Substitutions in an antibody Fv against a DUF5348 domain-containing protein

The target is a DUF5348 domain-containing protein from Pseudomonadaceae.

Target sequence: MLKPGVRYLLIDLDESIPGYLLDNIYYEDGHRCGELKDGTFYYNMIDGITGEPKYPDGRAGHLDGMEIIRVGDGLRFRLEPEDA

Starting Fv, with VH and VL each numbered sequentially: VH: EVQLQQSGPELVQPGASVKISCKTSGYTFTLHRMHWVKQSHGKSLEWIGGINPRKDKASYKQSFKDKATLTVDKSSSTAYMELNSLTSEDSAVYYCATGKIKYWGQGTLVTVSA VL: DILLTQSPAILSVSPGERVSFSCRASQSVGVYLHWFQQRINGSPRLLIEYASKLVSGIPSRFSGSGSGTDFTLTINSVESEDIADYYCQQMLQLPRTFGSGTKLEIK

Modelled complex:
């Protein structure tokens, strides 16, 4: 589904782009922040306010077609190839 | 410190056009849609449209499709709204806003003289 | 277009009281609903994003709740600086729409 070597932008309903996926690795501002593995979206960064993992087991969402659905609030981020 | 700095007030005659600028700083211009909002005196906020600066693609509320034109200049991180064929009903404060409408400009007063 | 109906049009309360603002959507917007404050002569200020998430820098006396079609903004102890107009706004779909607003007055 996701093509190797292609950056896929995560885009919310307001067209904001928090980061991108490249080869199933999730990046924010050039830093490796998580991954997409077996349909599960992992986010491994520490919450800057609490000092604890933002998602205690790393599970931040799941893939549904070409969208990432965030746990807790269900916010949707569509995946779009950077050059499309 | 995100800043959206709008151009100054406009006093214009009916039938004229005006172009309002919204110069941004403190964030990556291409990562957020820019929205434009109208507020007539004593009235609620009305969304005019928004522009995706990465794709240079605008969307408009139907009532503004023939009134407003949204553009961007990525090199200067500046968004523009042009209002054409002005009438007294266009007199309002106009805002730009970005970041899921979190950050707002200071507003630009447009007054169309009778 | 998604119509947002705010009630009441005016709330008049004493300092220290709890106040709640209502916003109803003509169809479900899920959690894609924001709350704004606008003081006289000021630009709107985002208070609550996604129905219930308090924006950084906003006092903790503000809170939001609801999903779908019915949403509430609450100030648990009103202060004089809270005199303003309050708006809800949906961001589920285009066109973005705002409620008609509720004016908060302090006695």
């Amino acid at each position: 589904m996701l093509k190797p070597g292609v950056r896929y932008l995560l885009i919310d309903l307001d067209e904001s782009i928090p980061g991108y996926l490249l080869d199933n690795i999730y990046y924010e501002d050039g830093h490796r922040c998580g991954e997409l593995k077996d349909g599960t979206f992992y986010y491994n960064m520490i919450d800057g306010i609490t000092g604890e993992p933002k998602y205690p087991d790393g599970r931040a969402g799941h893939l549904d077609g070409m969208e990432i659905i965030r746990v807790g609030d269900g916010l949707r981020f569509r995946l779009e190839p950077e050059d499309a | 410190e995100v800043q959206l700095q709008q151009s100054g007030p406009e006093l214009v005659q009916p039938g004229a056009s005006v172009k309002i600028s919204c110069k941004t700083s403190g964030y990556t211009f291409t990562l957020h849609r820019m929205h434009w909002v109208k507020q007539s005196h004593g009235k609620s906020l009305e969304w005019i449209g928004g522009i995706n600066p990465r794709k240079d693609k605008a969307s408009y509320k139907q009532s503004f499709k023939d009134k407003a034109t949204l553009t961007v200049d990525k090199s200067s991180s500046t968004a523009y709204m042009e209002l054409n064929s002005l009438t007294s009903e266009d007199s309002a404060v106009y805002y730009c806003a970005t970041g899921k409408i979190k950050y707002w400009g200071q507003g630009t007063l447009v007054t169309v003289s009778a | 277009d998604i119509l947002l109906t705010q009630s009441p049009a005016i709330l008049s309360v004493s300092p220290g009281e709890r106040v709640s603002f209502s916003c109803r959507a003509s169809q479900s917007v899920g959690v894609y609903l924001h709350w704004f404050q606008q003081r006289i002569n000021g630009s709107p200020r985002l208070l609550i994003e996604y129905a219930s998430k308090l924006v950084s820098g906003i006092p903790s006396r503000f809170s939001g709740s609801g999903s779908g079609t019915d949403f509430t903004l609450t100030i648990n102890s009103v202060e004089s600086e809270d005199i303003a107009d309050y708006y809800c706004q949906q961001m589920l779909q285009l066109p973005r729409t705002f409620g008609s607003g509720t004016k908060l007055e302090i006695k």

All structures and outcomes here are computed predictions, and none has been tested experimentally.

1. Can I order VL R96W without expecting to lose binding? Result: No, binding is predicted to drop. In the parent, this CDR-L3 arginine forms a salt bridge with target D14 and a hydrogen bond to the backbone of target L13. The variant cannot be placed reliably on the target, plausibly because tryptophan brings bulk but no positive charge.

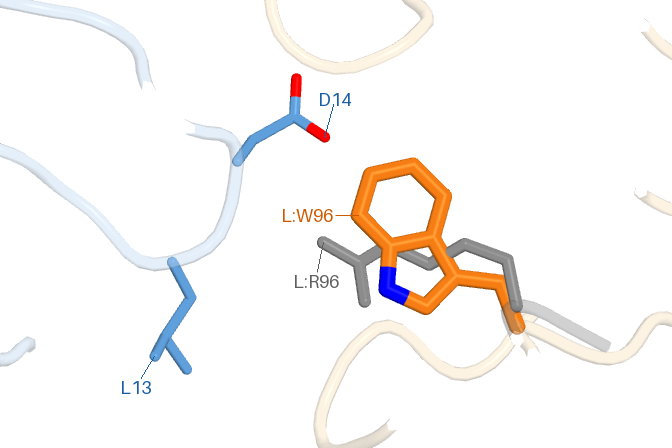
VL R96W overlaid on the parent's pose, with the old side chain gray, the new one orange, and target L13 and D14 blue. Dashes in these pictures mark polar contacts in a single prediction; a bond that most other predictions lack is treated as absent in the text.

2. What's the predicted binding verdict on VH R33Y? Result: Unfavorable, with weaker binding expected. VH R33, in CDR-H1, lies against target E15 and pairs with its charge. Tyrosine could offer packing but no salt bridge, which may be why no dependable binding arrangement emerges.

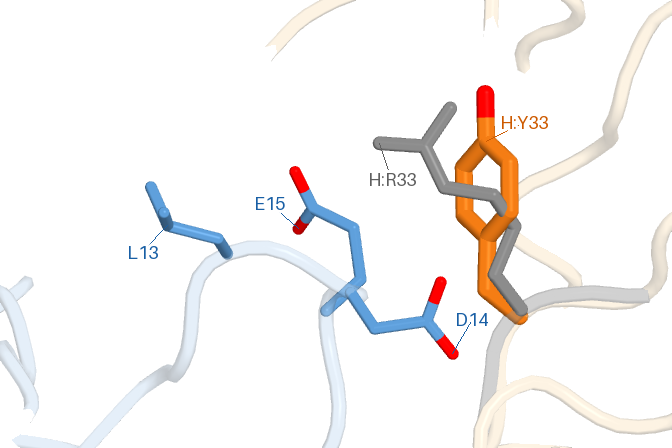
VH R33Y overlaid on the parent's pose, with target L13, D14 and E15.

3. True or false: VH L31T is predicted to outperform the parent in binding. Result: False, it is expected to underperform. This CDR-H1 leucine rests against target I17, and their backbones share a hydrogen bond. The variant's placement is uncertain. Threonine could in principle keep the backbone bond, so the likelier cost is lost hydrophobic packing.

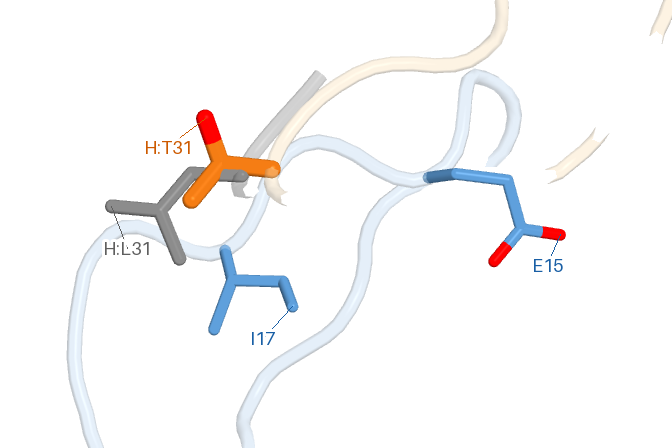
VH L31T with target E15 and I17.

4. Can I order VH K55R and expect to keep binding strength? Result: No, modelled binding falls. The CDR-H2 lysine forms a salt bridge with target E80 while sitting near the positive target R78. Arginine keeps the charge, yet gives no trustworthy complex. Its broader tip may be harder to accommodate beside another arginine.

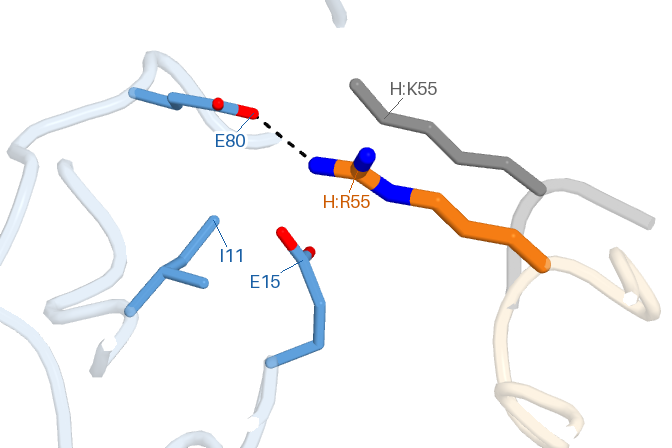
VH K55R with target I11, E15 and E80.

5. What's the computed verdict on VL R96M? Result: Unfavorable, with weaker predicted binding. Methionine is long and flexible, but cannot reproduce arginine's bonds to target D14 and the target L13 backbone, and the variant's docking is unresolved. Since both methionine and tryptophan fall short, charge and hydrogen bonding probably matter more here than filling space.

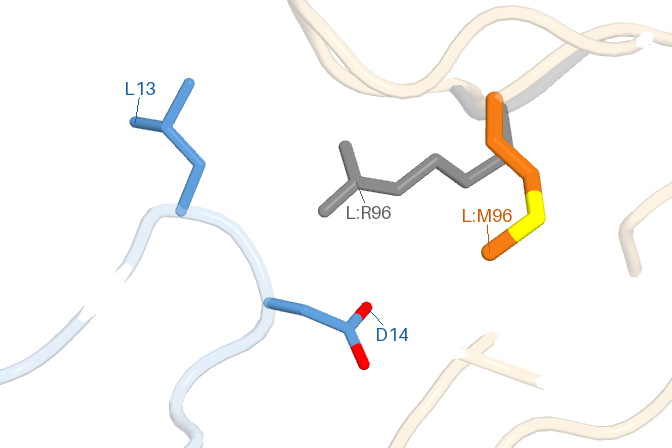
VL R96M overlaid on the parent's pose, with target L13 and D14.

6. True or false: VH H35F would beat the parent in modelled binding. Result: False, it is predicted to bind less well. VH H35, in CDR-H1, hydrogen-bonds to target D14. Phenylalanine retains a ring but lacks the polar atoms for that bond, a possible reason the variant finds no convincing fit. The starting design remains the parent.

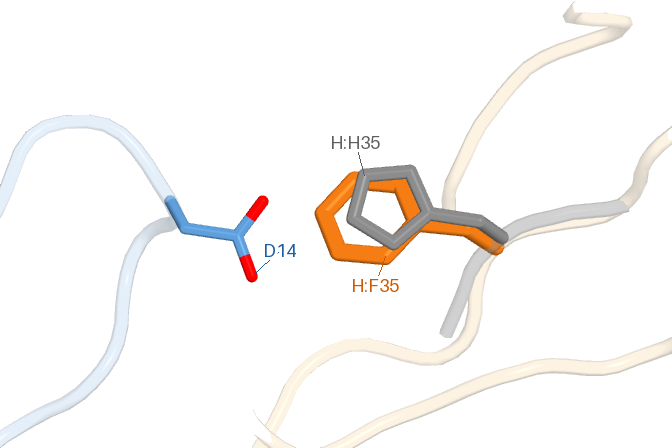
VH H35F overlaid on the parent's pose, with target D14.

7. Can I order VH I101L without a predicted loss of binding? Result: Yes, binding is expected to improve greatly. The CDR-H3 isoleucine only grazes target D14, and leucine makes no consistent target contact. Elsewhere, VH R33 gains packing and a salt bridge with target D14, while VH K100 loses a backbone hydrogen bond to it. The benefit seems indirect, perhaps through a change in how the loop settles. This variant becomes the parent.

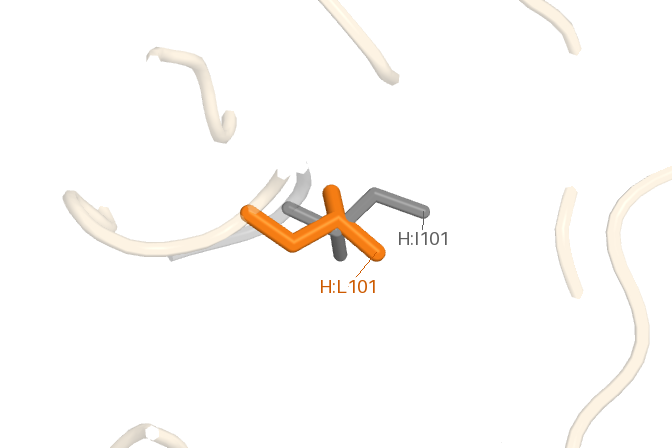
VH I101L, with no target residue near enough to be drawn.

8. What's the modelled binding verdict on VL L92A? Result: Unfavorable, with much weaker binding predicted. At this CDR-L3 position, leucine and alanine both merely brush target L13, so the contacts do not explain the loss. Leucine might support the shape of its own loop.

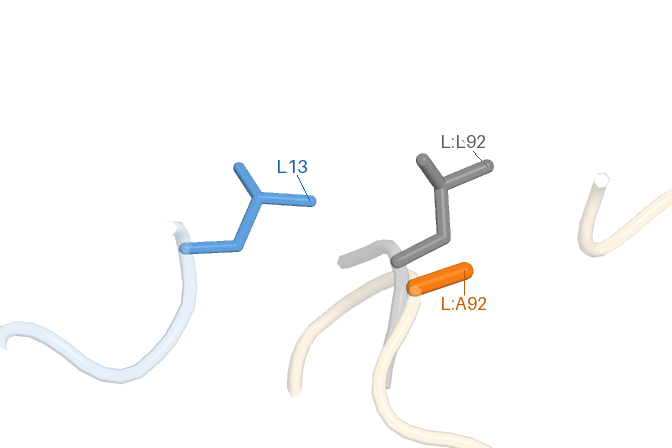
VL L92A with target L13.

9. True or false: VH G99N is expected to bind better than the parent. Result: True, it is predicted to outperform it. The CDR-H3 glycine has no lasting target contact, whereas asparagine lightly touches target S16. Neighboring VH K100 also trades packing against that serine for a hydrogen bond, which may account for the gain. The parent now carries VH G99N/I101L.

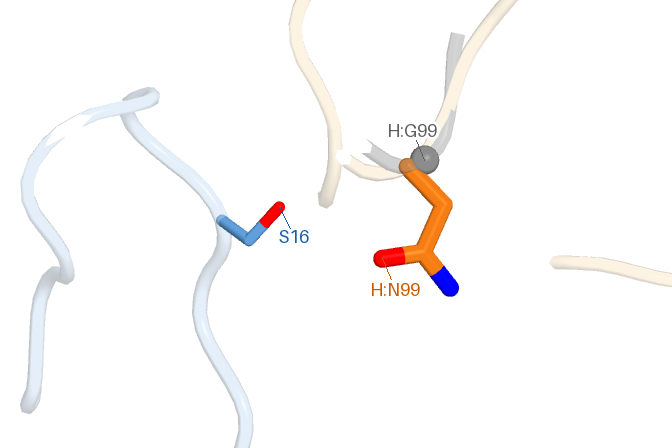
VH G99N with target S16.

10. Can I order VH K100E and expect binding to hold? Result: No, predicted binding drops sharply. The CDR-H3 lysine lies against target D12 and D14, forming a salt bridge with the former. Glutamate keeps the packing on target D14 and the hydrogen bond to target S16, but puts negative charge beside both aspartates. Repulsion in place of attraction is the likely cause, and VH R54 also loses its packing against target L9.

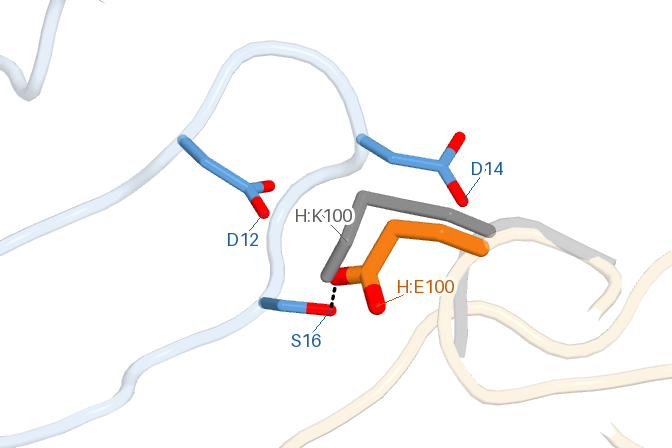
VH K100E with target D12, D14 and S16.

11. What's the predicted verdict on VH H35R? Result: Unfavorable, with far weaker binding expected. Arginine replaces the histidine that hydrogen-bonds to target D14, and no reliable complex is obtained despite the complementary charge. Together with the phenylalanine variant, this suggests that the site needs a side chain both compact and polar.

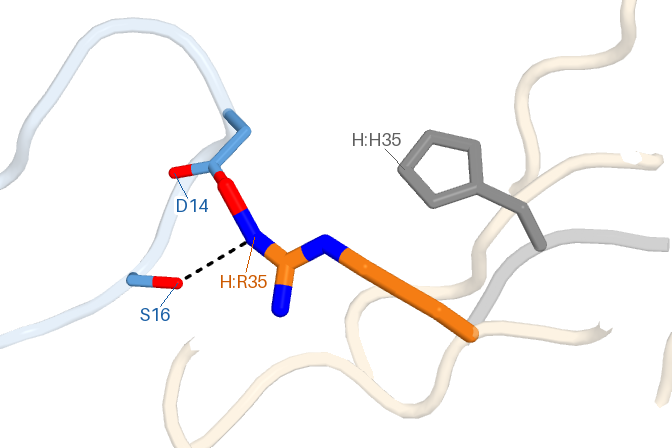
VH H35R with target D14 and S16.

12. True or false: VH H32S would outperform the parent in computed binding. Result: False, it is predicted to fall far behind. This CDR-H1 histidine both hydrogen-bonds to target S16 and nestles against it. The variant's contacts cannot be assigned with confidence, but serine may be too short to do both jobs.

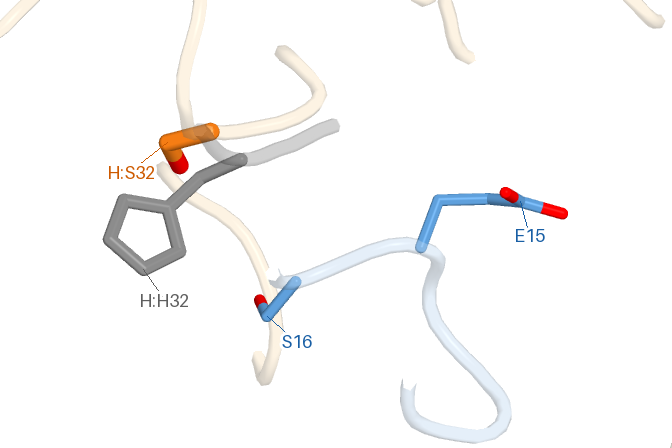
VH H32S overlaid on the parent's pose, with target E15 and S16.

13. Can I order VL V55I without expecting to lose binding? Result: Yes, binding is predicted to hold about steady. Neither valine nor isoleucine keeps up a target contact at this CDR-L2 position, so the extra carbon probably has little to act on. The parent retains valine.

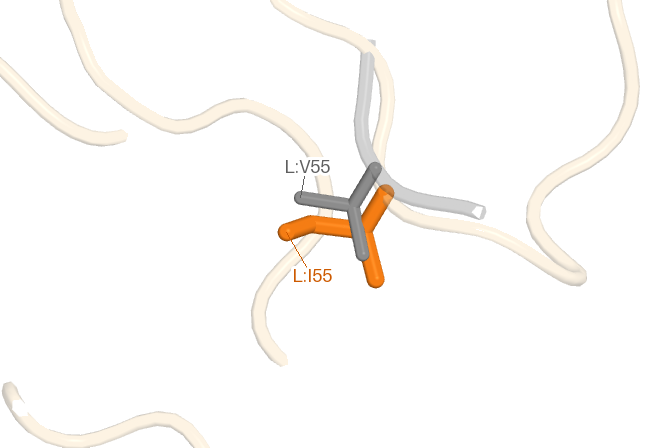
VL V55I, with no target residue near enough to be drawn.

14. What's the computed binding verdict on VL Y32M? Result: Indifferent, with no real change predicted. The CDR-L1 tyrosine sits against target L13 and L75 and hydrogen-bonds to the backbone of target R76. Methionine loses the bond but still meets both leucines, suggesting that hydrophobic contact is the main contribution. Tyrosine stays in the parent.

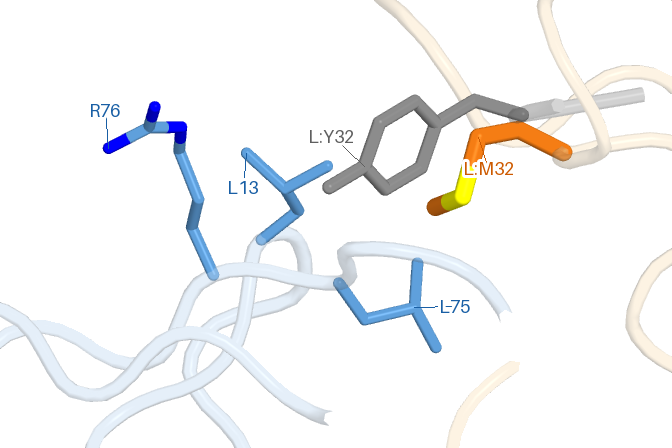
VL Y32M with target L13, L75 and R76.

15. True or false: VL M91H is predicted to bind more strongly than the parent. Result: False, it is expected to bind much more weakly. Both side chains press against target D14 from CDR-L3, so the local contacts leave the drop unexplained. VH R54 does lose its packing with target L9, hinting that the rigid ring may shift the wider interface.

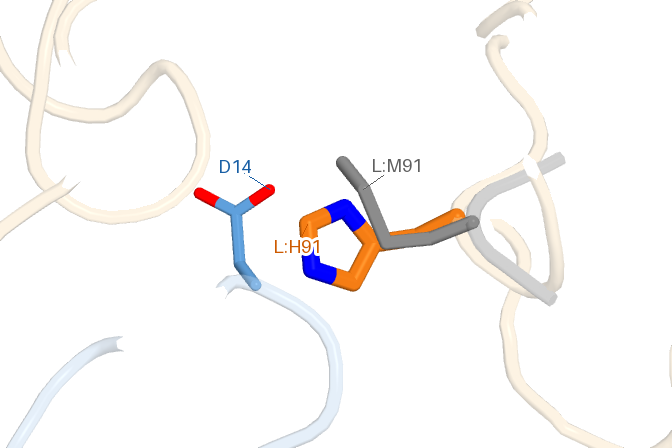
VL M91H with target D14.

16. Can I order VH H32N and expect to keep binding strength? Result: No, modelled binding falls steeply. Histidine's hydrogen bond and packing with target S16 give way to an uncertain arrangement. Asparagine and serine can both form hydrogen bonds, yet neither stands in for histidine, so the ring's shape and reach probably matter.

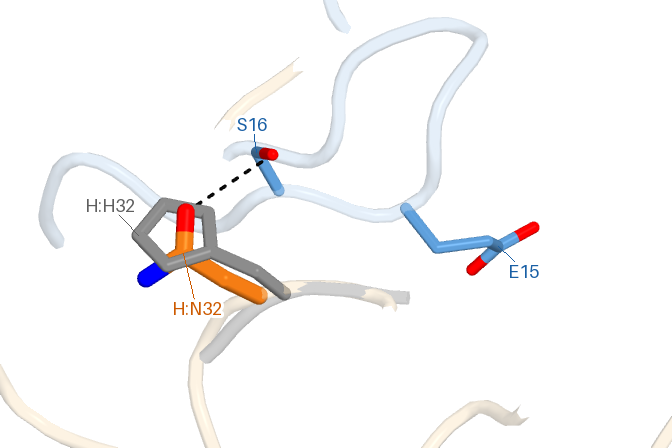
VH H32N with target E15 and S16.

The best design overall is VH G99N/I101L, with VL unchanged. It is predicted to bind far better than the starting design, and its interface is modelled with moderate confidence.

Final Fv: VH: EVQLQQSGPELVQPGASVKISCKTSGYTFTLHRMHWVKQSHGKSLEWIGGINPRKDKASYKQSFKDKATLTVDKSSSTAYMELNSLTSEDSAVYYCATNKLKYWGQGTLVTVSA VL: DILLTQSPAILSVSPGERVSFSCRASQSVGVYLHWFQQRINGSPRLLIEYASKLVSGIPSRFSGSGSGTDFTLTINSVESEDIADYYCQQMLQLPRTFGSGTKLEIK

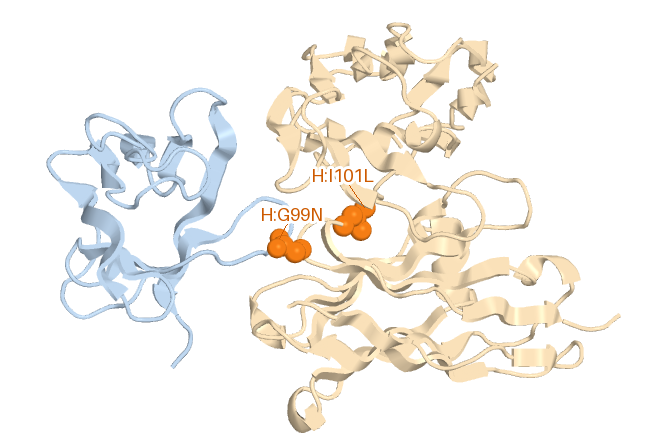
The final complex, with the target pale blue, the binder pale orange and the VH G99N/I101L side chains as orange spheres.

The predictions favor a binder that meets the acidic loop around target D12, D14 and E15 with positive side chains: VH K100, VH R33 and VL R96. They also favor histidines at VH 32 and 35, bonding to target S16 and D14 respectively, and lysine over arginine at VH 55, beside target E80. Hydrophobic contact comes from VH L31 against target I17 and from tyrosine or methionine at VL 32 against target L13 and L75. In CDR-H3, VH N99 and L101 are preferred, apparently for how they position other residues.

The predictions argue against neutralizing VH R33 or VL R96, reversing the charge of VH K100, shrinking VL L92 to alanine, or replacing VL M91 with histidine. Extra positive charge is also disfavored at VH 35, where fit seems to matter more than matching the target's charge.